Interviewer: What is the target, and where does the binder sit on it? The target sequence is: MGDRIRETRKRLNLTQEQLAESLDISVNYISEIERSLKHPSLQVFIKLIEVLDVSADYLLRDTVSTRNLYGDKVLGRKLERLTPKQRVALEALIDTYIEYLD
The starting binder, a minibinder of 94 residues, is: NSSKLSEEEAAERLVKTGLKILRLIKNGDLSDPKTLFKLINSFTDLMLVIFENGVSEDILKAAREIVIKEHPEYKDIAIKLFNSLIKILKEQNQ

The two are predicted to dock like this:
Amino acid sequence: MGDRIRETRKRLNLTQEQLAESLDISVNYISEIERSLKHPSLQVFIKLIEVLDVSADYLLRDTVSTRNLYGDKVLGRKLERLTPKQRVALEALIDTYIEYLD
Amino acid sequence: NSSKLSEEEAAERLVKTGLKILRLIKNGDLSDPKTLFKLINSFTDLMLVIFENGVSEDILKAAREIVIKEHPEYKDIAIKLFNSLIKILKEQNQ
């Protein structure tokens, strides 16, 4: 996951500082995520999908538990079946159970 | 796809997926990416069941009561989850 976040950020010509500002998190936290020293919180992960304009599947592809046979059941394809309004509601719903990790 | 779940099938899917979410919240390690992925995926599945099958408020209430009856240990978080889903359904249908 970290390597794909870094590759996508660089492809978009964003610095770690610019990405951290867009996500409202510390630059150190971005650095740790990209180096695979920490995993993003759920809220940060959802914002990463939106800011980097990539699918959740693309970011999770290197994780054995999320690696699958490239089927229609990939989380990113499911998220695309929701409207933007429904995705905002989904994020808000999940946030009621999960706190930020700093 | 024009194929929709029956009301009974939709209620069963809501109960099953809802219990998976409640178990992950109560007992899971949310700092683990595998657990986090399962949680996001299961919440997404709930939203898709509701909006792709035209699930009514009454079906959400029925699923809530089944979860509470069968799993009273989850009562408070089950009420919170299904009431939030009912609120989302009402807001999205306006």
């Amino acid at each position: 996951m970290g390597d794909r976040i870094r590759e996508t950020r660089k492809r978009l010509n964003l610095t770690q500082e610019q990405l951290a500002e867009s996500l409202d998190i510390s630059v150190n936290y971005i650095s740790e995520i990209e180096r695979s020293l920490k995993h993003p919180s759920l809220q940060v992960f959802i914002k990463l999908i939106e800011v980097l304009d990539v699918s959740a599947d693309y970011l999770l592809r290197d994780t054995v538990s999320t690696r699958n046979l490239y089927g229609d059941k990939v989380l990113g394809r499911k998220l695309e079946r929701l409207t933007p309004k429904q995705r905002v509601a989904l994020e808000a719903l999940i946030d009621t159970y999960i706190e930020y990790l700093d | 796809n024009s194929s929709k779940l029956s009301e009974e099938e939709a209620a069963e899917r809501l109960v099953k997926t809802g219990l998976k979410i409640l178990r992950l919240i109560k007992n899971g390690d949310l700092s683990d990416p595998k657990t986090l992925f399962k949680l996001i995926n299961s919440f997404t599945d709930l939203m898709l069941v509701i909006f792709e099958n035209g699930v009514s408020e009454d079906i959400l209430k029925a699923a809530r009561e089944i979860v509470i009856k069968e799993h009273p240990e989850y009562k408070d978080i089950a009420i919170k989850l299904f009431n939030s889903l009912i609120k989302i359904l009402k807001e999205q249908n306006q």

Designer: The target is a helix-turn-helix transcriptional regulator from Clostridia, a family best known for binding DNA, and the sequence may be one domain of it. The site is mostly helical. Its greasy center is formed by the target's L75, L90, L93, I94, Y97 and I98, with L42 nearby and Y100 and L101 toward the chain's end. Around it sit the positive charges of K78, R81 and K85.

Interviewer: How does the starting binder use that site, and how are changes judged?

Designer: Its helix 2 does most of the work. F43 lies against L90, L93, I94 and Y97, M47 touches L82, Q86 and L90, and D45 and E52 form salt bridges with K78 and R81. Helix 4 adds I88, against A89 and L93, and K80 and L81, near Y97. All structures here are models, and every effect on binding is a computed score of those models, not a measurement. Whether any of these designs really binds is unknown.

Interviewer: Take the first mutant, K34H plus F37W, both on the binder's helix 2. What happens?

Designer: The pair is predicted to be tolerated, with no real change, so the incumbent stays. K34 starts out just grazing the target's S65, while H34 rests on V64. W37 keeps the old phenylalanine's contact with L60 but loses L75. One small gain and one small loss may simply offset each other.

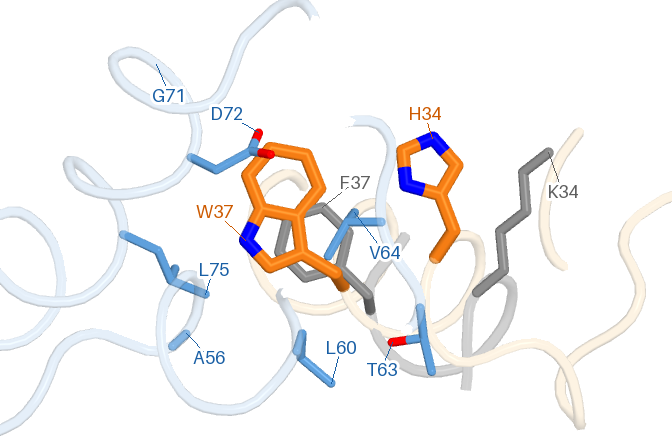
Close-up of F37W and K34H near the target's L60, V64 and L75, with old side chains gray, new ones orange and target residues blue. The close-ups each come from a single predicted structure, whose polar contacts are dashed; a bond that most other predictions lack is treated as absent in the text.

Interviewer: Next, F43I on helix 2 with I88L on helix 4?

Designer: Computed to be neutral, so again the incumbent stands. I43 still touches L90 and I94 but gives up L93 and Y97. L88 keeps A89, trades L93 for K85 and Q86, and remains greasy. Both new residues are nonpolar, like the old ones, which probably helps explain the small effect.

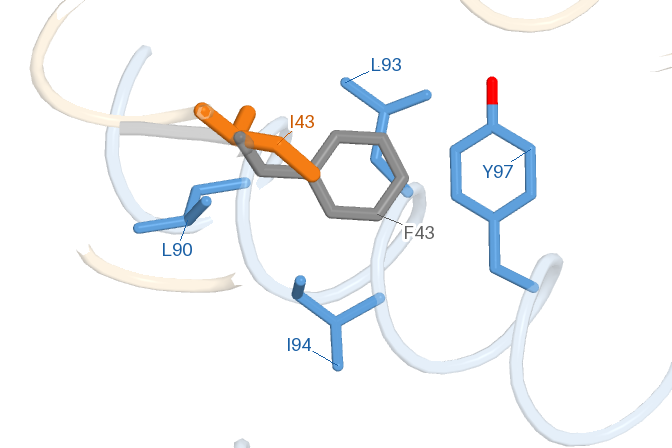
Close-up of F43I beside the target's L90, L93, I94 and Y97.

Interviewer: And F43L with M47F, one helical turn apart?

Designer: This mutant is predicted to strengthen binding and becomes the incumbent. L43 touches L90, L93 and I94 only lightly, where F43 had fuller contact and also reached Y97. F47 keeps L82 and L90, drops Q86 and gains A89 and L93. The larger nonpolar surface at 47 may compensate for the smaller one at 43, but the edits come together, so neither can claim the credit.

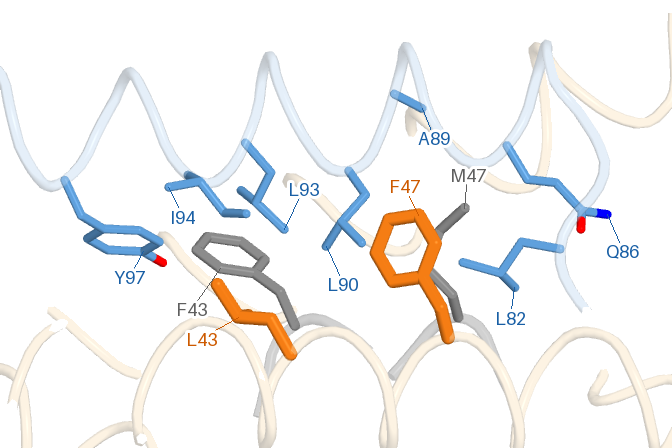
Close-up of M47F and F43L among the target's L82, A89, L90, L93 and Y97.

Interviewer: On that new incumbent, what do L30V, in a loop, and D45F do?

Designer: They are strongly disfavored by the calculation, and the incumbent is kept. V30 still touches L101 and adds I98, so its contacts show no loss. D45 has a salt bridge with K78, whereas F45 has no lasting contact with the target. Losing a negative charge opposite a lysine is the likelier reason, though the pair was not separated.

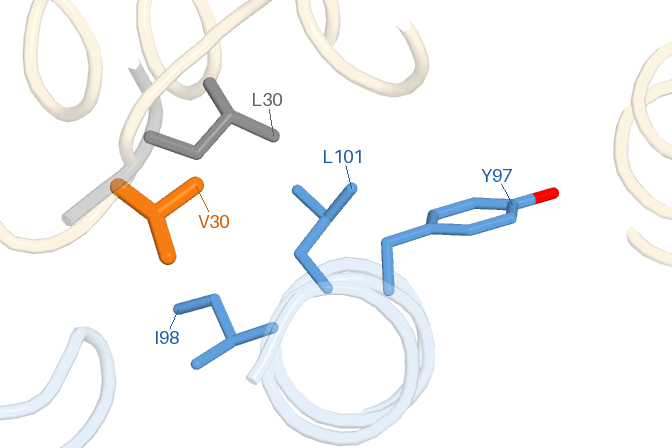
Close-up of L30V near the target's Y97, I98 and L101.

Interviewer: Now three edits at once: L30K, L36R and Q92F.

Designer: Together they are computed to be favorable, and this mutant is the new incumbent. The K30 side chain hydrogen-bonds to the backbone of Y100 and still touches L101. R36 lies on I98 and forms a salt bridge with D102, where L36 only brushed I98. F92 gives up a hydrogen bond to the backbone of K85 but keeps touching K85 and Q86 and adds A89. The new polar and charged pairings plausibly help, but the whole pose shifts too, so no single edit earns the gain.

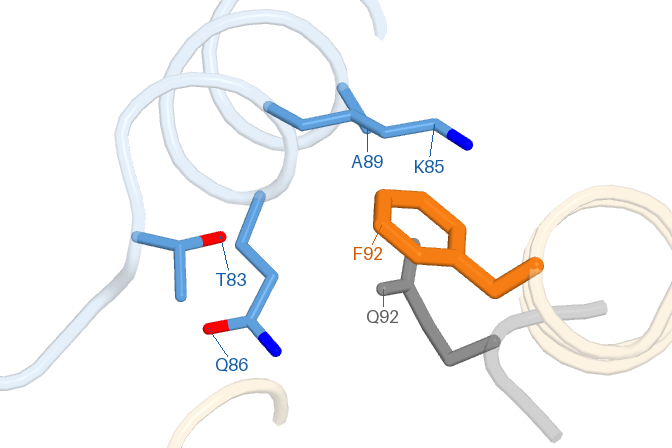
Close-up of Q92F beside the target's K85, Q86 and A89.

Interviewer: R36F plus F51H, then. Is a greasy residue better at 36?

Designer: Not in this pair, which is predicted to weaken binding by a wide margin; the incumbent remains. F36 collects M1, H39, P40 and F45 and keeps I98, yet loses the salt bridge with D102. H51 still touches Q86 and gains a hydrogen bond to it. The lost charge pairing may outweigh the extra contacts, though F51H could also contribute.

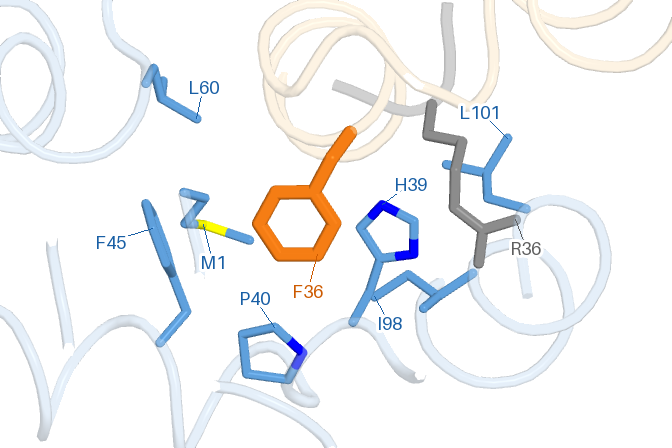
Close-up of R36F near the target's M1, H39, P40, F45 and I98.

Interviewer: What about K30F together with I88A?

Designer: The mutant is computed to be highly unfavorable, so nothing is carried forward. F30 keeps L101 but cannot replace the lysine side chain's hydrogen bond to the backbone of Y100. A88, much smaller than isoleucine, no longer holds on to L93. Either loss could matter, and the pair doesn't say which one dominates.

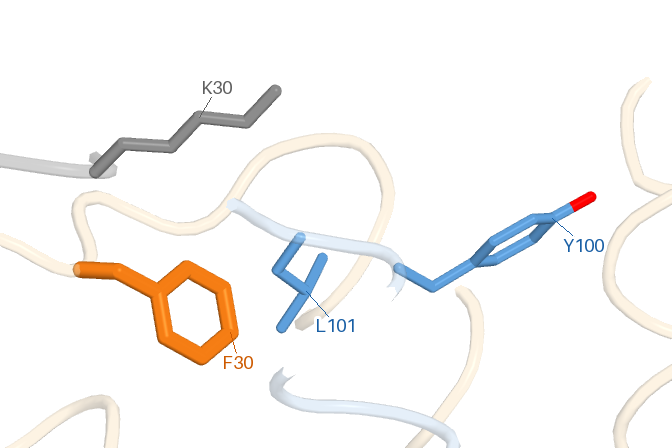
Close-up of K30F beside the target's Y100 and L101.

Interviewer: And L43Y with F51W?

Designer: Predicted to be severely damaging, so the incumbent holds. Y43 keeps L93 and I94 and adds Y97, while W51 stays on Q86. Elsewhere, K30 loses its hydrogen bond to Y100's backbone and R36 its salt bridge with D102. The bulkier side chains may disturb the fit, but that is an inference from size alone.

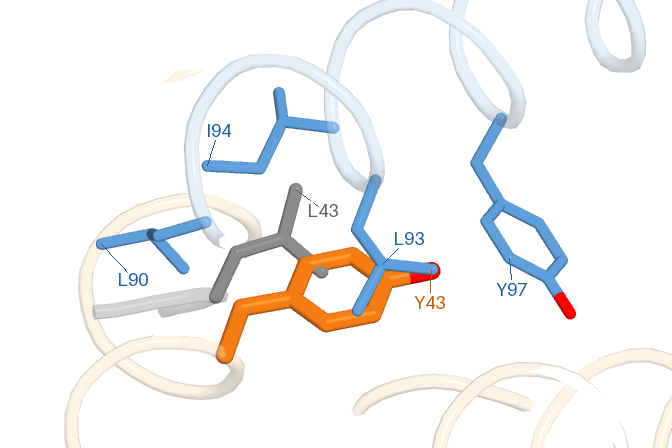
Close-up of L43Y among the target's L90, L93, I94 and Y97.

Interviewer: Next come K34N, on helix 2, and K80M, on helix 4.

Designer: This pair is predicted to destabilize the complex, though not drastically, and the incumbent stays. N34 touches L69, where K34 only skimmed T63. At 80, the binder's backbone keeps its hydrogen bond to Y97, and the methionine side chain adds contact with Y97 and Y100. The listed contacts don't explain the loss.

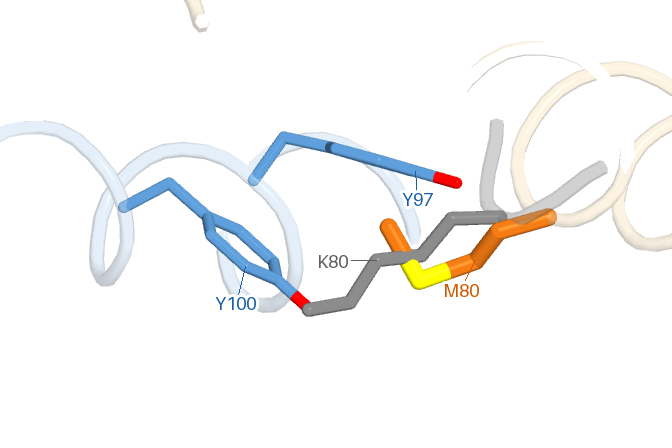
Close-up of K80M beside the target's Y97 and Y100.

Interviewer: Then I40L, L43M and D45N, all on helix 2?

Designer: The trio is computed to be very unfavorable, leaving the incumbent in place. L40 swaps I98 for L42, keeping L75 and I94. M43 keeps L93 and I94 and adds Y97. N45 still hydrogen-bonds to K78, but asparagine is neutral, so the salt bridge is gone. That lost charge is a reasonable suspect, not a proven one, among three edits.

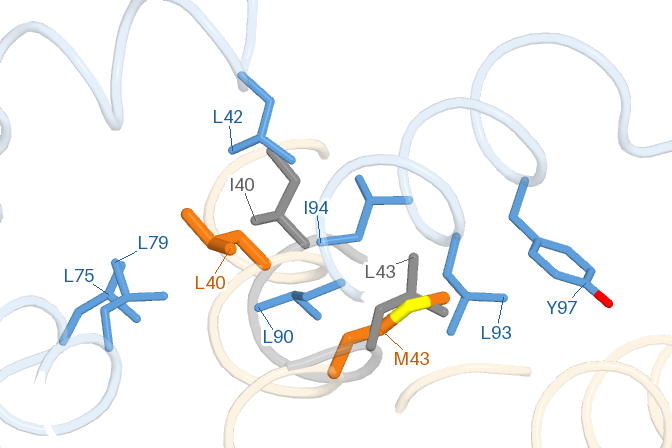
Close-up of I40L and L43M near the target's L42, L75, L93, I94 and Y97.

Interviewer: How does F37P with F51L fare?

Designer: It is disfavored by the calculation, by a clear but not extreme amount, so the incumbent is retained. F37 touches V64; P37 only comes near N68 and G71. L51 stays on Q86. Further along helix 2, N41 loses its hydrogen bond to K78, and L48 loses R81. Proline tends to disrupt helices, which may be why those contacts slip.

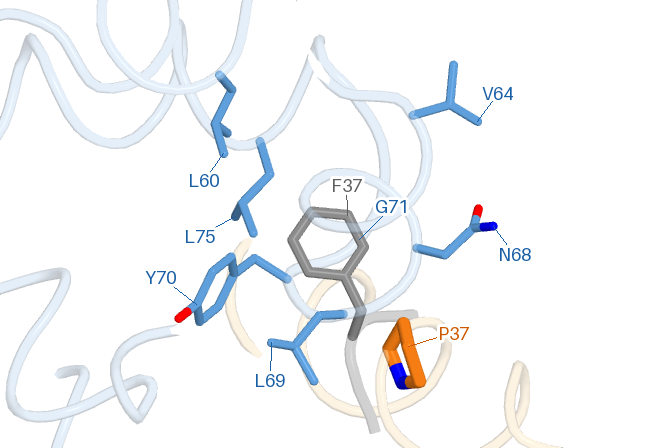
Close-up of F37P near the target's V64, N68 and G71.

Interviewer: Position 37 again, now F37Y, combined with F47M.

Designer: That mutant is predicted to be advantageous and takes over as the incumbent. Y37 reaches Y70, G71 and L75 instead of V64. M47, the starting residue restored, keeps L82, A89, L90 and L93 and adds Q86. The broader contact at both positions fits the gain, but the edits are not separated.

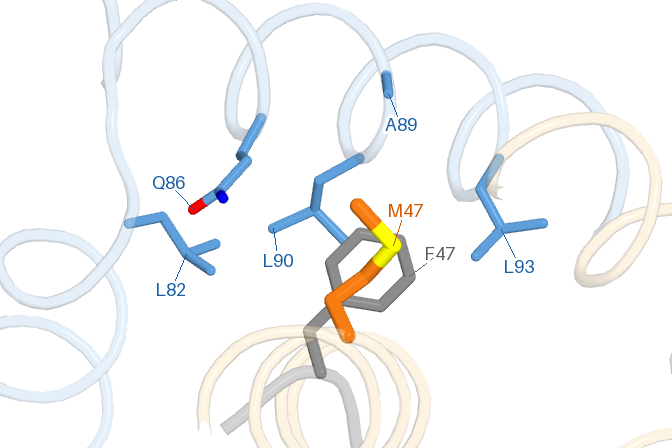
Close-up of F47M among the target's L82, Q86, A89, L90 and L93.

Interviewer: With that as the incumbent, what do L43F and L81F do?

Designer: They are predicted to weaken binding greatly, and neither is kept. F43 holds L93 and I94 and adds Y97 and I98. F81 gains L93 while the backbone there keeps its hydrogen bond to Y97. Meanwhile T35 and L39 lose L101. More contact at the edited positions plainly isn't enough here, and the contacts don't settle why.

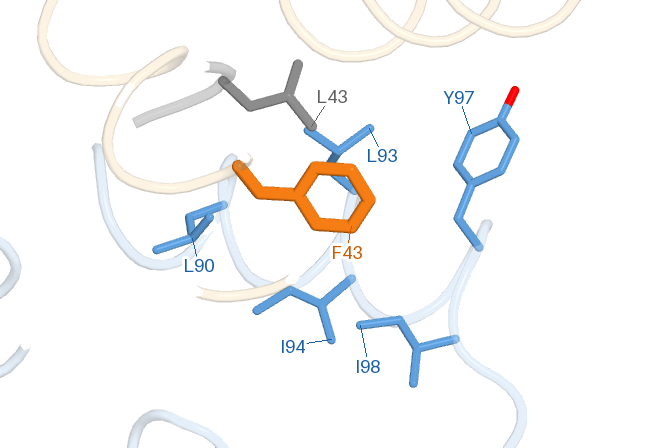
Close-up of L43F beside the target's L93, I94, Y97 and I98.

Interviewer: D45E, I77R and L85Y come next, the last two on helix 4.

Designer: The calculation finds this mutant deeply unfavorable; the incumbent survives. E45 keeps the salt bridge with K78, so lost charge is not the issue there. Y85 settles on L93, which L85 only grazed. I77 touches Y97 and Y100, but R77 makes no lasting contact. Swapping a greasy residue for a charged one at that spot is the likeliest cost, with the other edits not excluded.

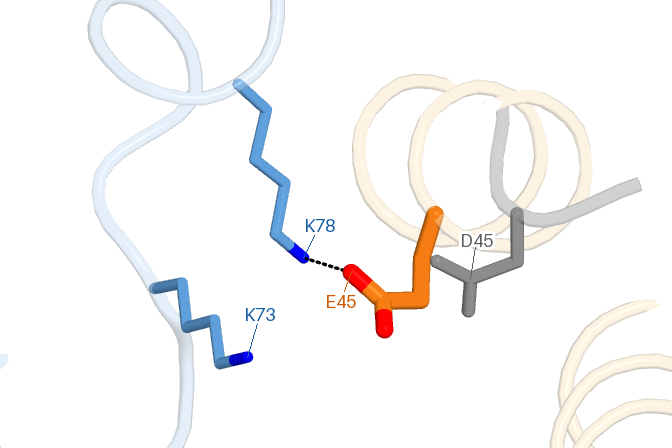
Close-up of D45E beside the target's K73 and K78.

Interviewer: And K30S with E52D?

Designer: Predicted to be damaging, to a moderate degree, so the incumbent is unchanged. S30 still touches L101 but loses the hydrogen bond to Y100's backbone, perhaps because serine is much shorter than lysine. D52 keeps the salt bridge with R81, so the contacts point more to position 30.

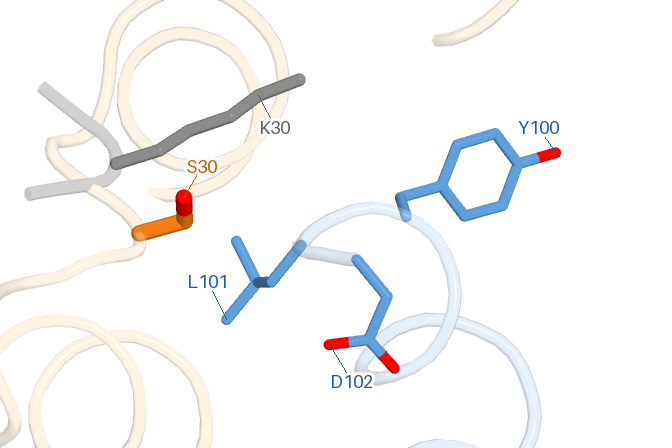
Close-up of K30S near the target's Y100, L101 and D102.

Interviewer: What of T44I together with I88Y?

Designer: The pair is predicted to destabilize the complex strongly, and the incumbent stays. I44 keeps L75, K78 and L90 and adds L79. Y88 leaves L93 for A89. The lost L93 contact may count, since tyrosine is larger and more polar than isoleucine, but the contacts give no firm answer.

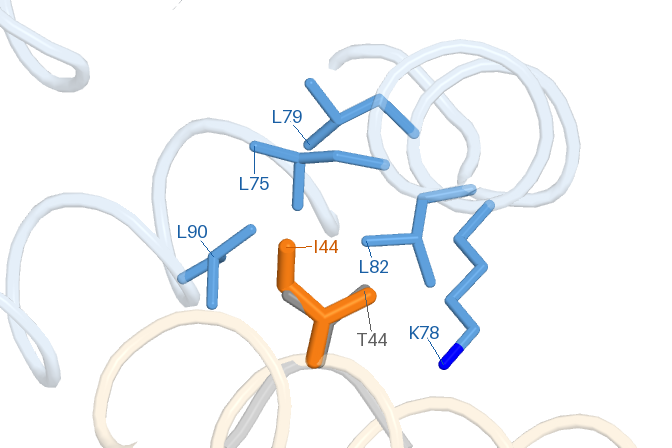
Close-up of T44I among the target's L75, K78, L79 and L90.

Interviewer: So which design ends up best?

Designer: The mutant that brought in F37Y and F47M. Relative to the start it carries L30K, L36R, F37Y, F43L and Q92F, and it is predicted to bind far better than the starting design. Its sequence is: NSSKLSEEEAAERLVKTGLKILRLIKNGDKSDPKTRYKLINSLTDLMLVIFENGVSEDILKAAREIVIKEHPEYKDIAIKLFNSLIKILKEFNQ

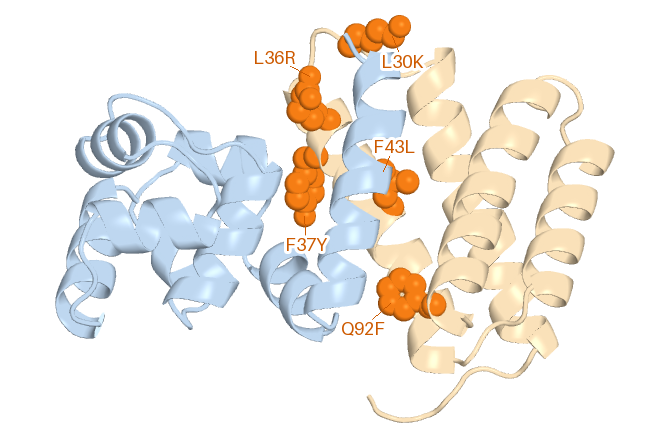
The whole final complex, target pale blue and binder pale orange, with the side chains that differ from the start as orange spheres.

Interviewer: What does this target want from a binder?

Designer: The predictions favor a helix 2 that is greasy in the middle and charged at chosen points. Position 43, facing L93 and I94, seems to suit a mid-sized aliphatic: leucine arrives in a winning pair and isoleucine is neutral, while tyrosine, methionine and phenylalanine all appear in heavy losses, always with partners. Position 47 accepts methionine or phenylalanine against L82, L90 and L93. Position 37 favors an aromatic, with tyrosine in a winning pair, and proline is best avoided.

For charge, aspartate at 45 is the safest partner for K78; phenylalanine, asparagine and even glutamate all sit in badly losing mutants. Lysine at 30, for Y100's backbone, and arginine at 36, for D102, are favored over the replacements tried later. On helix 4, the predictions favor keeping isoleucine at 77 and 88 and phenylalanine at 92, and avoiding a charge at 77 or alanine or tyrosine at 88. Most edits were tried in company, so these are leanings, not rules. One caution is firmer: added contacts alone do not predict a better score.